Tuning a minibinder against a bacterial J domain-containing protein

The starting design is a 75-residue helical minibinder that lays its second and third helices against a mostly helical face of a bacterial J domain-containing protein. All structures and binding outcomes here are computed, not measured.

Target: MRTFDEISAARRVLDLPVTATMREIKSQYRRLLAKWHPDRCSGADQQECAARTREIIAAYKVISRYCSEYEYSFAEDVAQRHLTPEEWWLRRFGNAPMWRDDNGTEE

Starting binder: SSSSEFMKAAFRFIRELAKYAGNDEVNDLADAFFDLFDDDDDDDDDDDDDEFDLYLEAFVVVLSFVEKILKRKNS

Predicted starting complex, target first:
């Protein structure tokens, strides 16, 4: 099932850093398929290249499933964690423009 | 939807070749490809073009391995 060990092993197969965008994941997947392409494997190395290709395909499935099942938070309190104290204060009490800079009224 | 049906037909073609060859390497490749493709999300139009390109690249690689394995068996 989807465990940290399984996800971490798949990340290592794809040679991904511990953080990556989906675009980077897909790019790395394509690069590895090209690297182990049978035209670049000669003679006895074809078994190894086929095994590596299989591993890469399986690892991409693990990673893409993890990404597609990830739960993003849209809760207001998560968004407020990124507010400066001034921004937080303004949202709560921000009907006092006289204590702010006056240049915010430019058209 | 027709891209998804194409890839399903391509997979079935590879599996028939694998059964004919009697070769475990081809079967293992086909299984990995099938697992990637058969996530049973028939209805994801937004992802189909980008994911289709990824599946097509995987299909071409798998087909190239099958061809080389079958030629080795016949020689």
């Amino acid at each position: 099932m989807r465990t940290f060990d399984e996800i971490s092993a798949a990340r290592r197969v794809l040679d991904l850093p511990v953080t990556a965008t989906m675009r980077e994941i897909k790019s790395q997947y394509r690069r590895l398929l090209a690297k182990w392409h049978p035209d670049r494997c000669s003679g006895a190395d074809q078994q190894e290249c086929a095994a590596r290709t299989r591993e890469i395909i399986a690892a991409y499935k693990v990673i893409s499933r993890y990404c597609s099942e990830y739960e993003y938070s849209f809760a207001e309190d998560v968004a407020q964690r990124h507010l400066t104290p001034e921004e937080w204060w303004l949202r709560r009490f921000g009907n006092a423009p006289m204590w702010r800079d006056d240049n915010g009224t430019e058209e | 939807s027709s891209s998804s049906e194409f890839m399903k037909a391509a997979f079935r073609f590879i599996r028939e070749l694998a059964k004919y060859a009697g070769n475990d390497e081809v079967n293992d490749l086909a299984d990995a490809f099938f697992d990637l493709f058969d996530d049973d999300d028939d209805d994801d139009d937004d992802d189909d073009d980008d994911e289709f390109d990824l599946y097509l690249e995987a299909f071409v690689v798998v087909l190239s391995f099958v061809e080389k394995i079958l030629k080795r068996k016949n020689s």

On binder helix 2, L29, A32 and L36 cover target T53, R54, I57 and K61. Helix 3 sets D50, E51, L54 and E57 against the basic patch around target K26 and R30. Farther along, binder F65 nestles among target P38, C49, A50 and T53. Each variant is compared with its parent, meaning the best design so far.

The first variant is D43->H + V61->I + K68->R. Binder D43 has no steady contact, V61 grazes the area around target L33, and K68 touches target P38 and Q46 and pairs with target D39. One would expect this variant to bind more tightly, and it becomes the parent. I61 packs against target L33, H37 and P38, and R68 adds a hydrogen bond to the P38 backbone, though binder E25 loses one to target Q47. Either gain could be responsible.

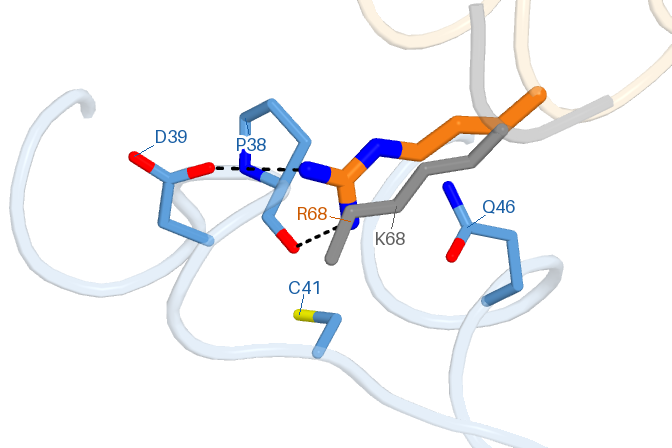
K68->R beside target P38, D39 and Q46, with the old side chain gray, the new one orange and target residues blue. In every panel, a dashed line is a polar contact in that particular model; some don't hold up in repeat predictions, and the text doesn't count them.

R68->Y replaces that arginine at target P38, D39 and Q46. It is predicted to reduce affinity sharply. No reliable pose emerges, but tyrosine cannot form the salt bridge to target D39, which is a likely cause.

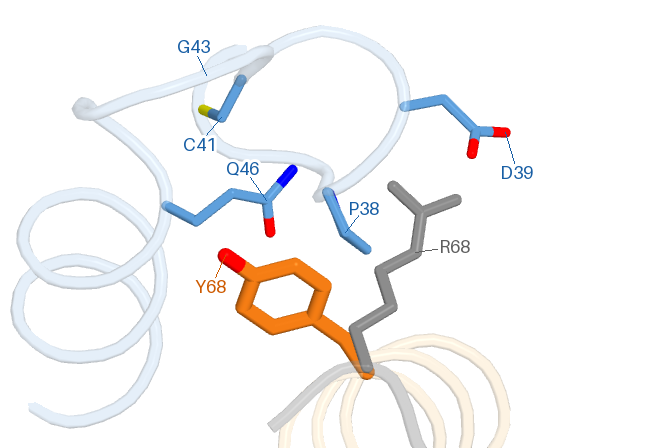
R68->Y beside target P38, D39 and Q46.

In L29->K + F33->V + Y55->F, the old L29 rests on target A50, F33 brushes target I57, and Y55 has no lasting contact. If you make these mutations, predicted binding goes far down. The binder has no settled placement. A charge in a packed position or a smaller side chain at 33 could each hurt.

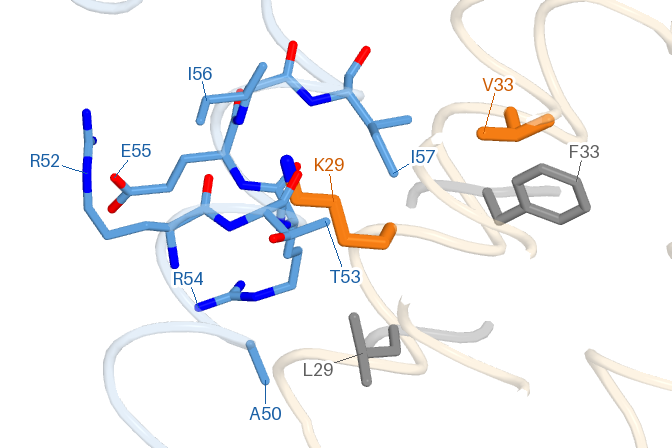
L29->K + F33->V laid onto the parent's pose, near target A50, T53, R54 and I57.

E25->A trims a glutamate that leans on target Q47. The modelled consequence is that binding worsens. Losing that packing may matter in this parent, but the pose is too uncertain to say.

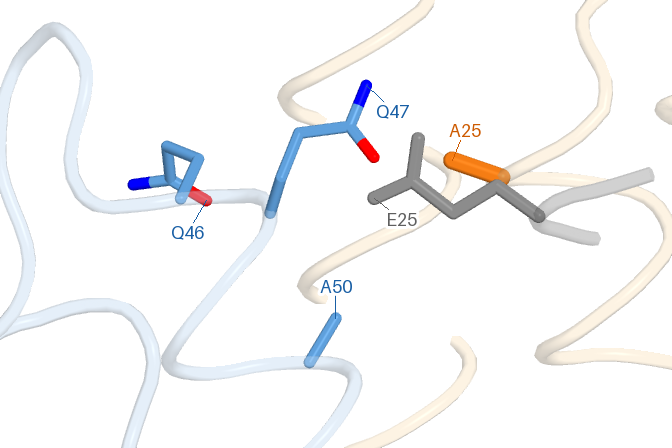
E25->A near target Q46, Q47 and A50.

L29->W + L36->F + V62->F changes the leucine on target A50, the leucine on target I57 and K61, and a valine that just reaches I57. For this set, computed binding is lower. There is no dependable pose. The added bulk may crowd the interface, though no single ring can be blamed.

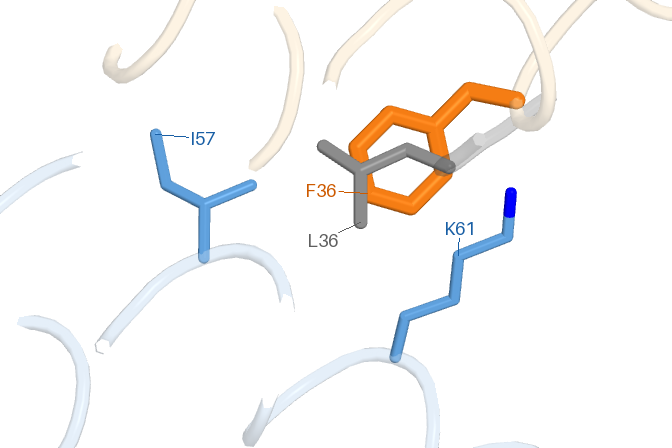
L36->F beside target I57 and K61.

D35->E + D48->E lengthens two acids: D35 skims target K61, and D48 has no regular partner. The pair makes predicted binding weaker. The docking becomes uncertain, and the parent's sparse contacts here don't explain the loss.

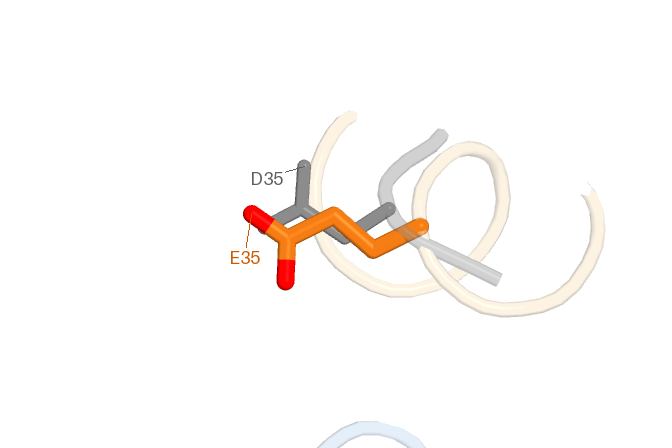
D35->E, with no target residue close enough to draw.

Next is L36->W + D46->E, where L36 lies against target I57 and K61 and loop residue D46 makes no steady contact. One would expect much tighter binding, and this becomes the parent. W36 keeps those neighbors and adds target Y29 and Y60, while E46 stays unengaged. Binder L29 picks up target T53 and R54 as binder D28 and A32 let go of R54. The broad indole probably covers aromatic surface that leucine cannot reach, although this variant doesn't separate the two mutations.

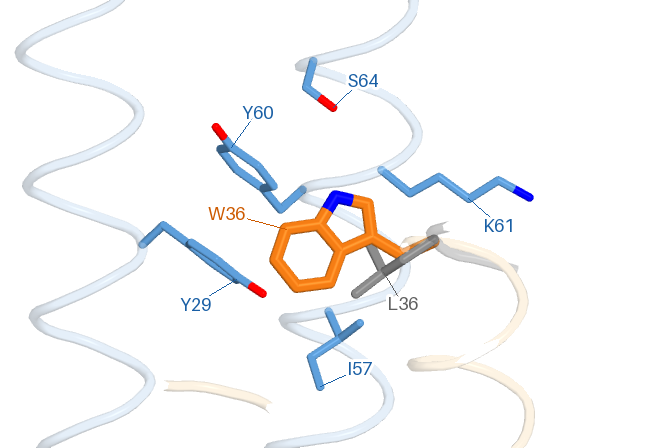
L36->W among target Y29, I57, Y60 and K61.

L29->F + E57->Q + R68->Y alters the leucine on target A50, T53 and R54, the glutamate paired with target R30, and the arginine at target P38 and D39. The combination is predicted to reduce affinity greatly, and it yields no trustworthy pose. R68->Y was very costly alone and may suffice to explain this.

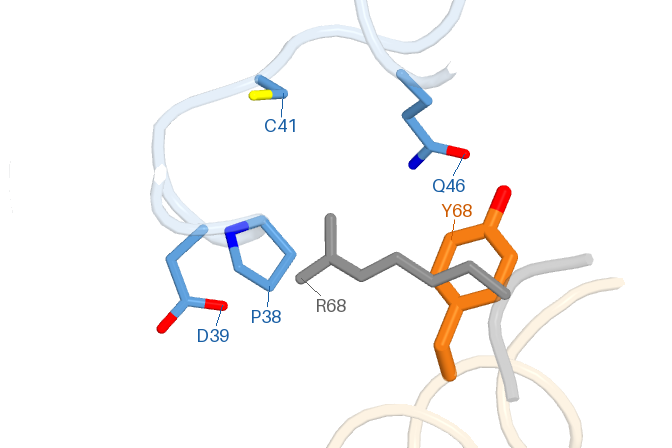
R68->Y laid onto the parent's pose, near target P38, D39 and Q46.

Now take E51->W + L54->W + E57->D. Binder E51 bonds to target K26 and Y60, L54 sits among target K26, Y29, R30 and Y60, and E57 pairs with R30. If you make all three, modelled binding drops steeply. The complex is poorly defined. Plausibly two indoles overfill this patch while the salt bridge from E51 is lost.

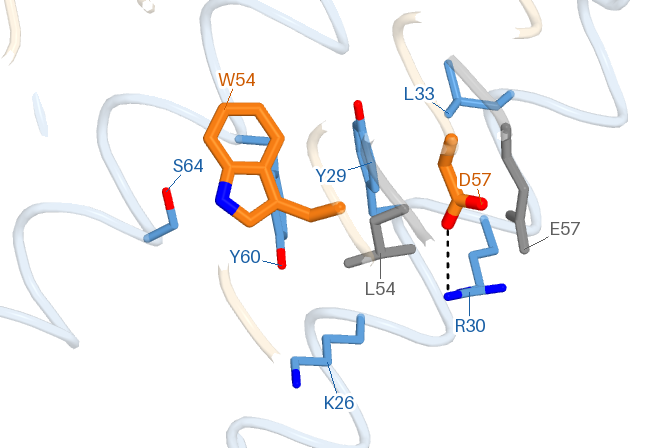
L54->W + E57->D near target K26, Y29, R30, L33 and Y60.

E57->L removes the glutamate that lies along target R30 and pairs with its charge. The computed result is that binding improves, so L57 is carried forward. Leucine still rests on R30 and also reaches target L33, while binder D50 loses its salt bridge to target K26. Nonpolar packing on L33 and the arginine's hydrocarbon stem seems worth more here than the ion pair.

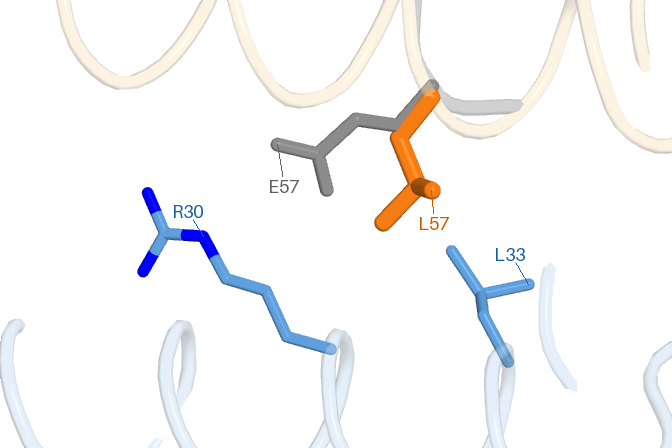
E57->L beside target R30 and L33.

M7->L + F13->R + N23->D changes two helix 1 residues with no stable target contact and a loop residue that grazes target Q47. For this variant, predicted binding is about steady, and the parent stays. The new residues are just as peripheral, which probably explains it.

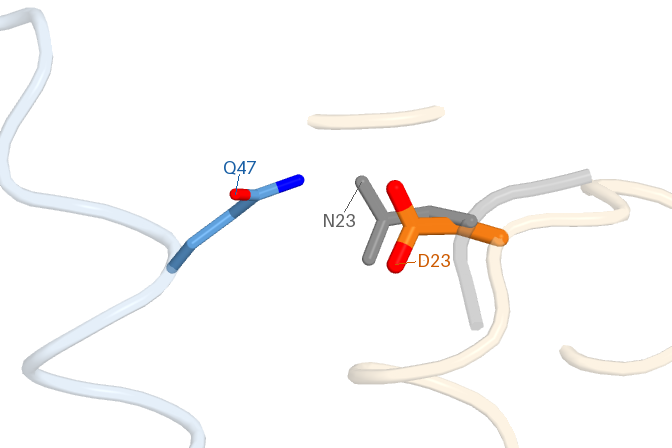
N23->D near target Q47.

E25->A comes up again on the current parent, where E25 still touches target Q47. It makes modelled binding essentially no different and is not kept. Alanine also reaches Q47, so the carboxylate looks dispensable here. The same mutation hurt earlier, and perhaps the improved packing elsewhere now cushions it.

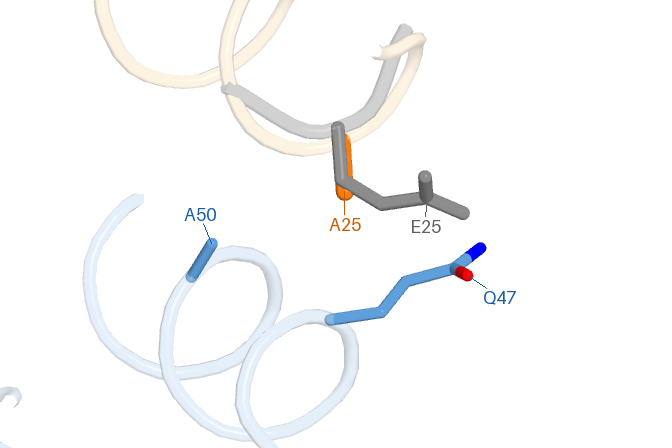
E25->A beside target Q47 and A50.

E25->A + W36->L combines that trim at target Q47 with removal of the tryptophan spanning target Y29, I57, Y60 and K61. One would expect far weaker binding. A25 keeps Q47, and L36 keeps I57 and K61 but loses both tyrosines. Since E25->A alone is neutral in this parent, the loss points to the tryptophan and its wider reach.

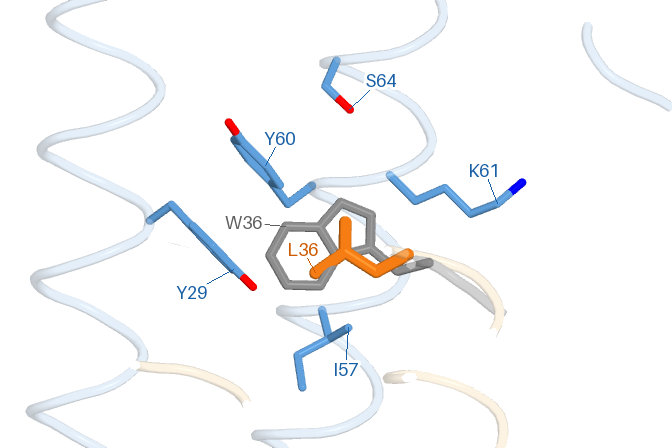
W36->L among target Y29, I57, Y60 and K61.

In L29->Y + D39->R + R68->V, L29 starts on target A50, T53 and R54. The binder's own D39 touches target K61 and pairs with target R65, while R68 holds target P38 and D39. The set is predicted to reduce affinity severely. No clear pose results, but removing salt bridges at both ends of the interface and facing R65 with another arginine are likely costs.

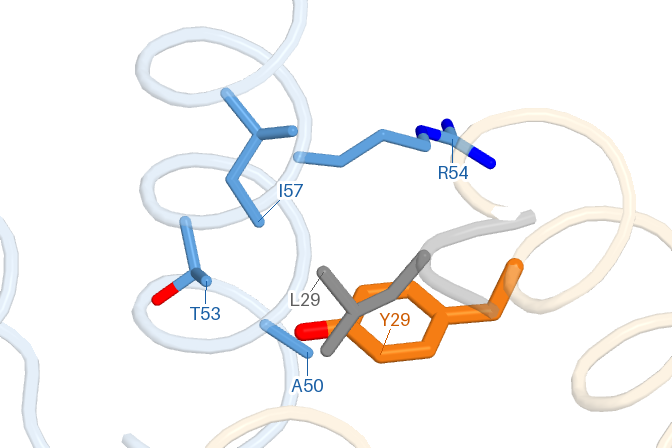
L29->Y near target A50, T53, R54 and I57.

S4->K + G22->E + D41->I involves only residues without steady target contacts. If you make it, computed binding goes down. The new residues don't engage the target either, so contacts offer no explanation. An effect on the binder's own fold is possible.

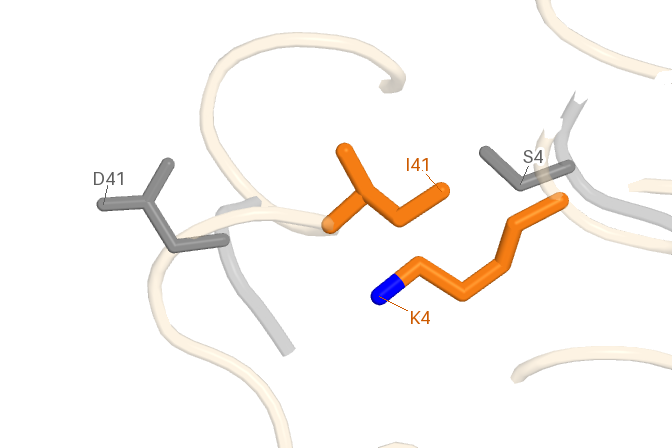
S4->K + D41->I, with no target residue near enough to draw.

D50->E extends an aspartate that only skirts target K26 and R30. The predicted consequence is that binding holds, and the parent is unchanged. E50 packs against K26 and forms a salt bridge with R30, but binder L54 slips off target Y60, so gain and loss may cancel.

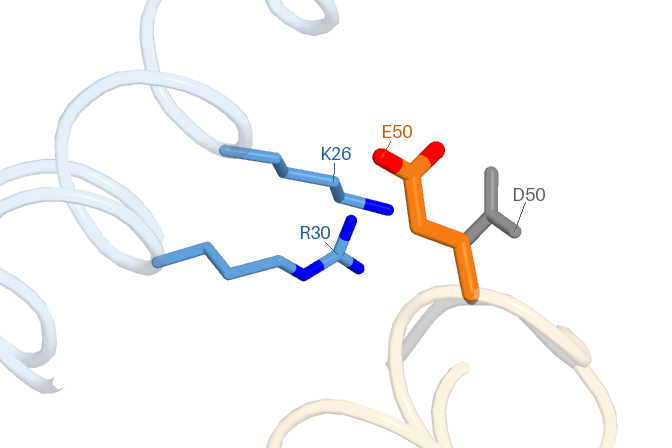
D50->E beside target K26 and R30.

L54->D + L57->Y + R68->V replaces the leucine amid target K26, Y29, R30 and Y60, the leucine on target R30 and L33, and the arginine at target P38 and D39. For this trio, modelled binding is lower. D54 gains salt bridges to K26 and R30 and hydrogen bonds to Y29 and Y60, and Y57 keeps the leucine's neighbors. However, V68 hardly reaches the target, binder E51 loses its bonds to K26 and Y60, and binder W36 loses Y29. The new acid seems to take over E51's partners, and losing R68 probably adds to the cost.

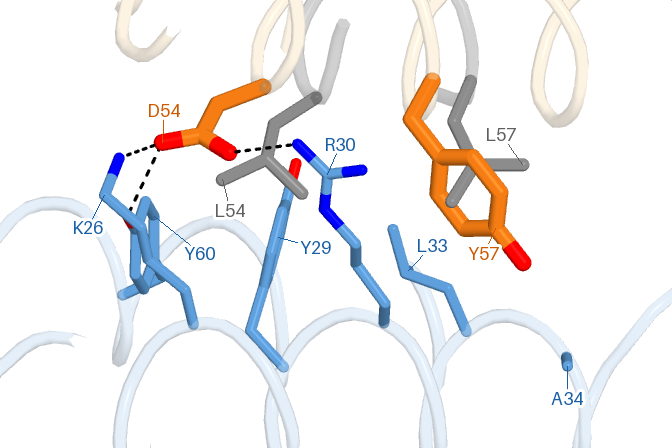
L54->D + L57->Y near target K26, Y29, R30, L33 and Y60.

E25->L + A58->V changes the glutamate on target Q47 and an alanine in light contact with target Y29 and I57. It makes little difference to predicted binding and is not carried forward. L25 covers target Q47, A50 and A51, V58 meets target L33 and I57, and binder A32 gains I57. Meanwhile binder L29 loses A50 and L57 loses target R30, which may offset the new packing.

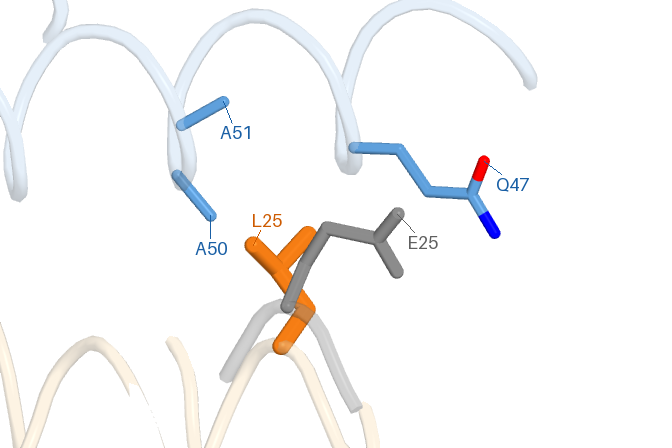
E25->L beside target Q47, A50 and A51.

In N23->D + D50->E + I69->A, N23 brushes target Q47, D50 brushes target K26 and R30, and I69 has no consistent contact. One would expect tighter binding, and the variant is kept. E50 again engages K26 and R30 as binder L54 leaves target Y60, while D23 and A69 add no contacts. D50->E was neutral alone and N23->D was part of a neutral set, so I69->A or the combination may be responsible. The contacts don't settle it.

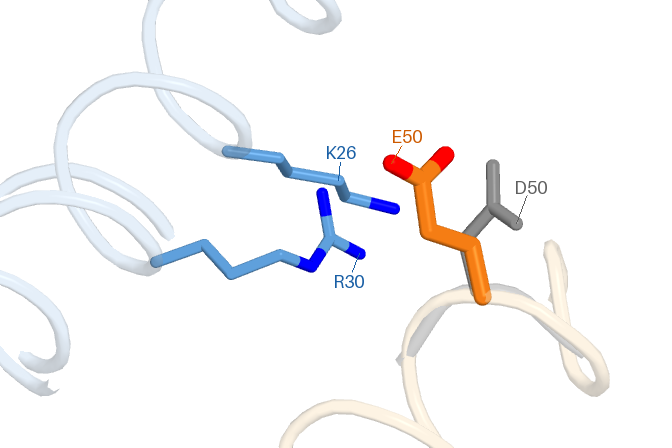
D50->E with target K26 and R30.

That variant is the best overall, with a confidently modelled interface and far stronger predicted binding than the start. It carries N23->D + L36->W + D43->H + D46->E + D50->E + E57->L + V61->I + K68->R + I69->A.

Final binder: SSSSEFMKAAFRFIRELAKYAGDDEVNDLADAFFDWFDDDDDHDDEDDDEEFDLYLLAFVIVLSFVERALKRKNS

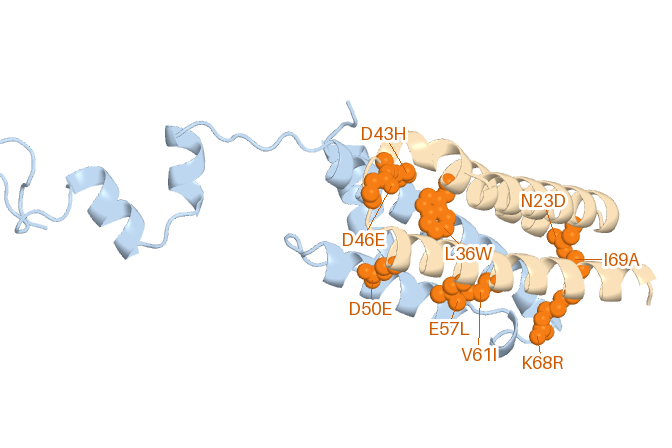
The whole final complex, with the target pale blue, the binder pale orange and side chains that differ from the start as orange spheres.

For this target, the predictions favor a nonpolar center with complementary charges around it. The best-supported binder choices are tryptophan at 36, spanning target Y29, I57, Y60 and K61, leucine at 57 on target R30 and L33, and arginine at 68 against target P38 and D39. Binder L29, F33, L54, I61 and F65 complete the nonpolar surface, although none is tested alone. At the rim, binder acids D47, E50 and E51 meet the target's K26 and R30 patch, and binder D39 pairs with target R65. Position 25 tolerates alanine or leucine in the later parents.

The predictions disfavor returning binder position 36 to leucine or putting tyrosine at 68, and every variant without a positive charge at 68 fares worse. So does every variant with lysine or an aromatic at 29, tryptophan or aspartate at 54, or a lost acid at 39 or 51, though those always come with other mutations. An extra salt bridge does not guarantee better predicted binding, so check what a new contact displaces before counting it as a gain.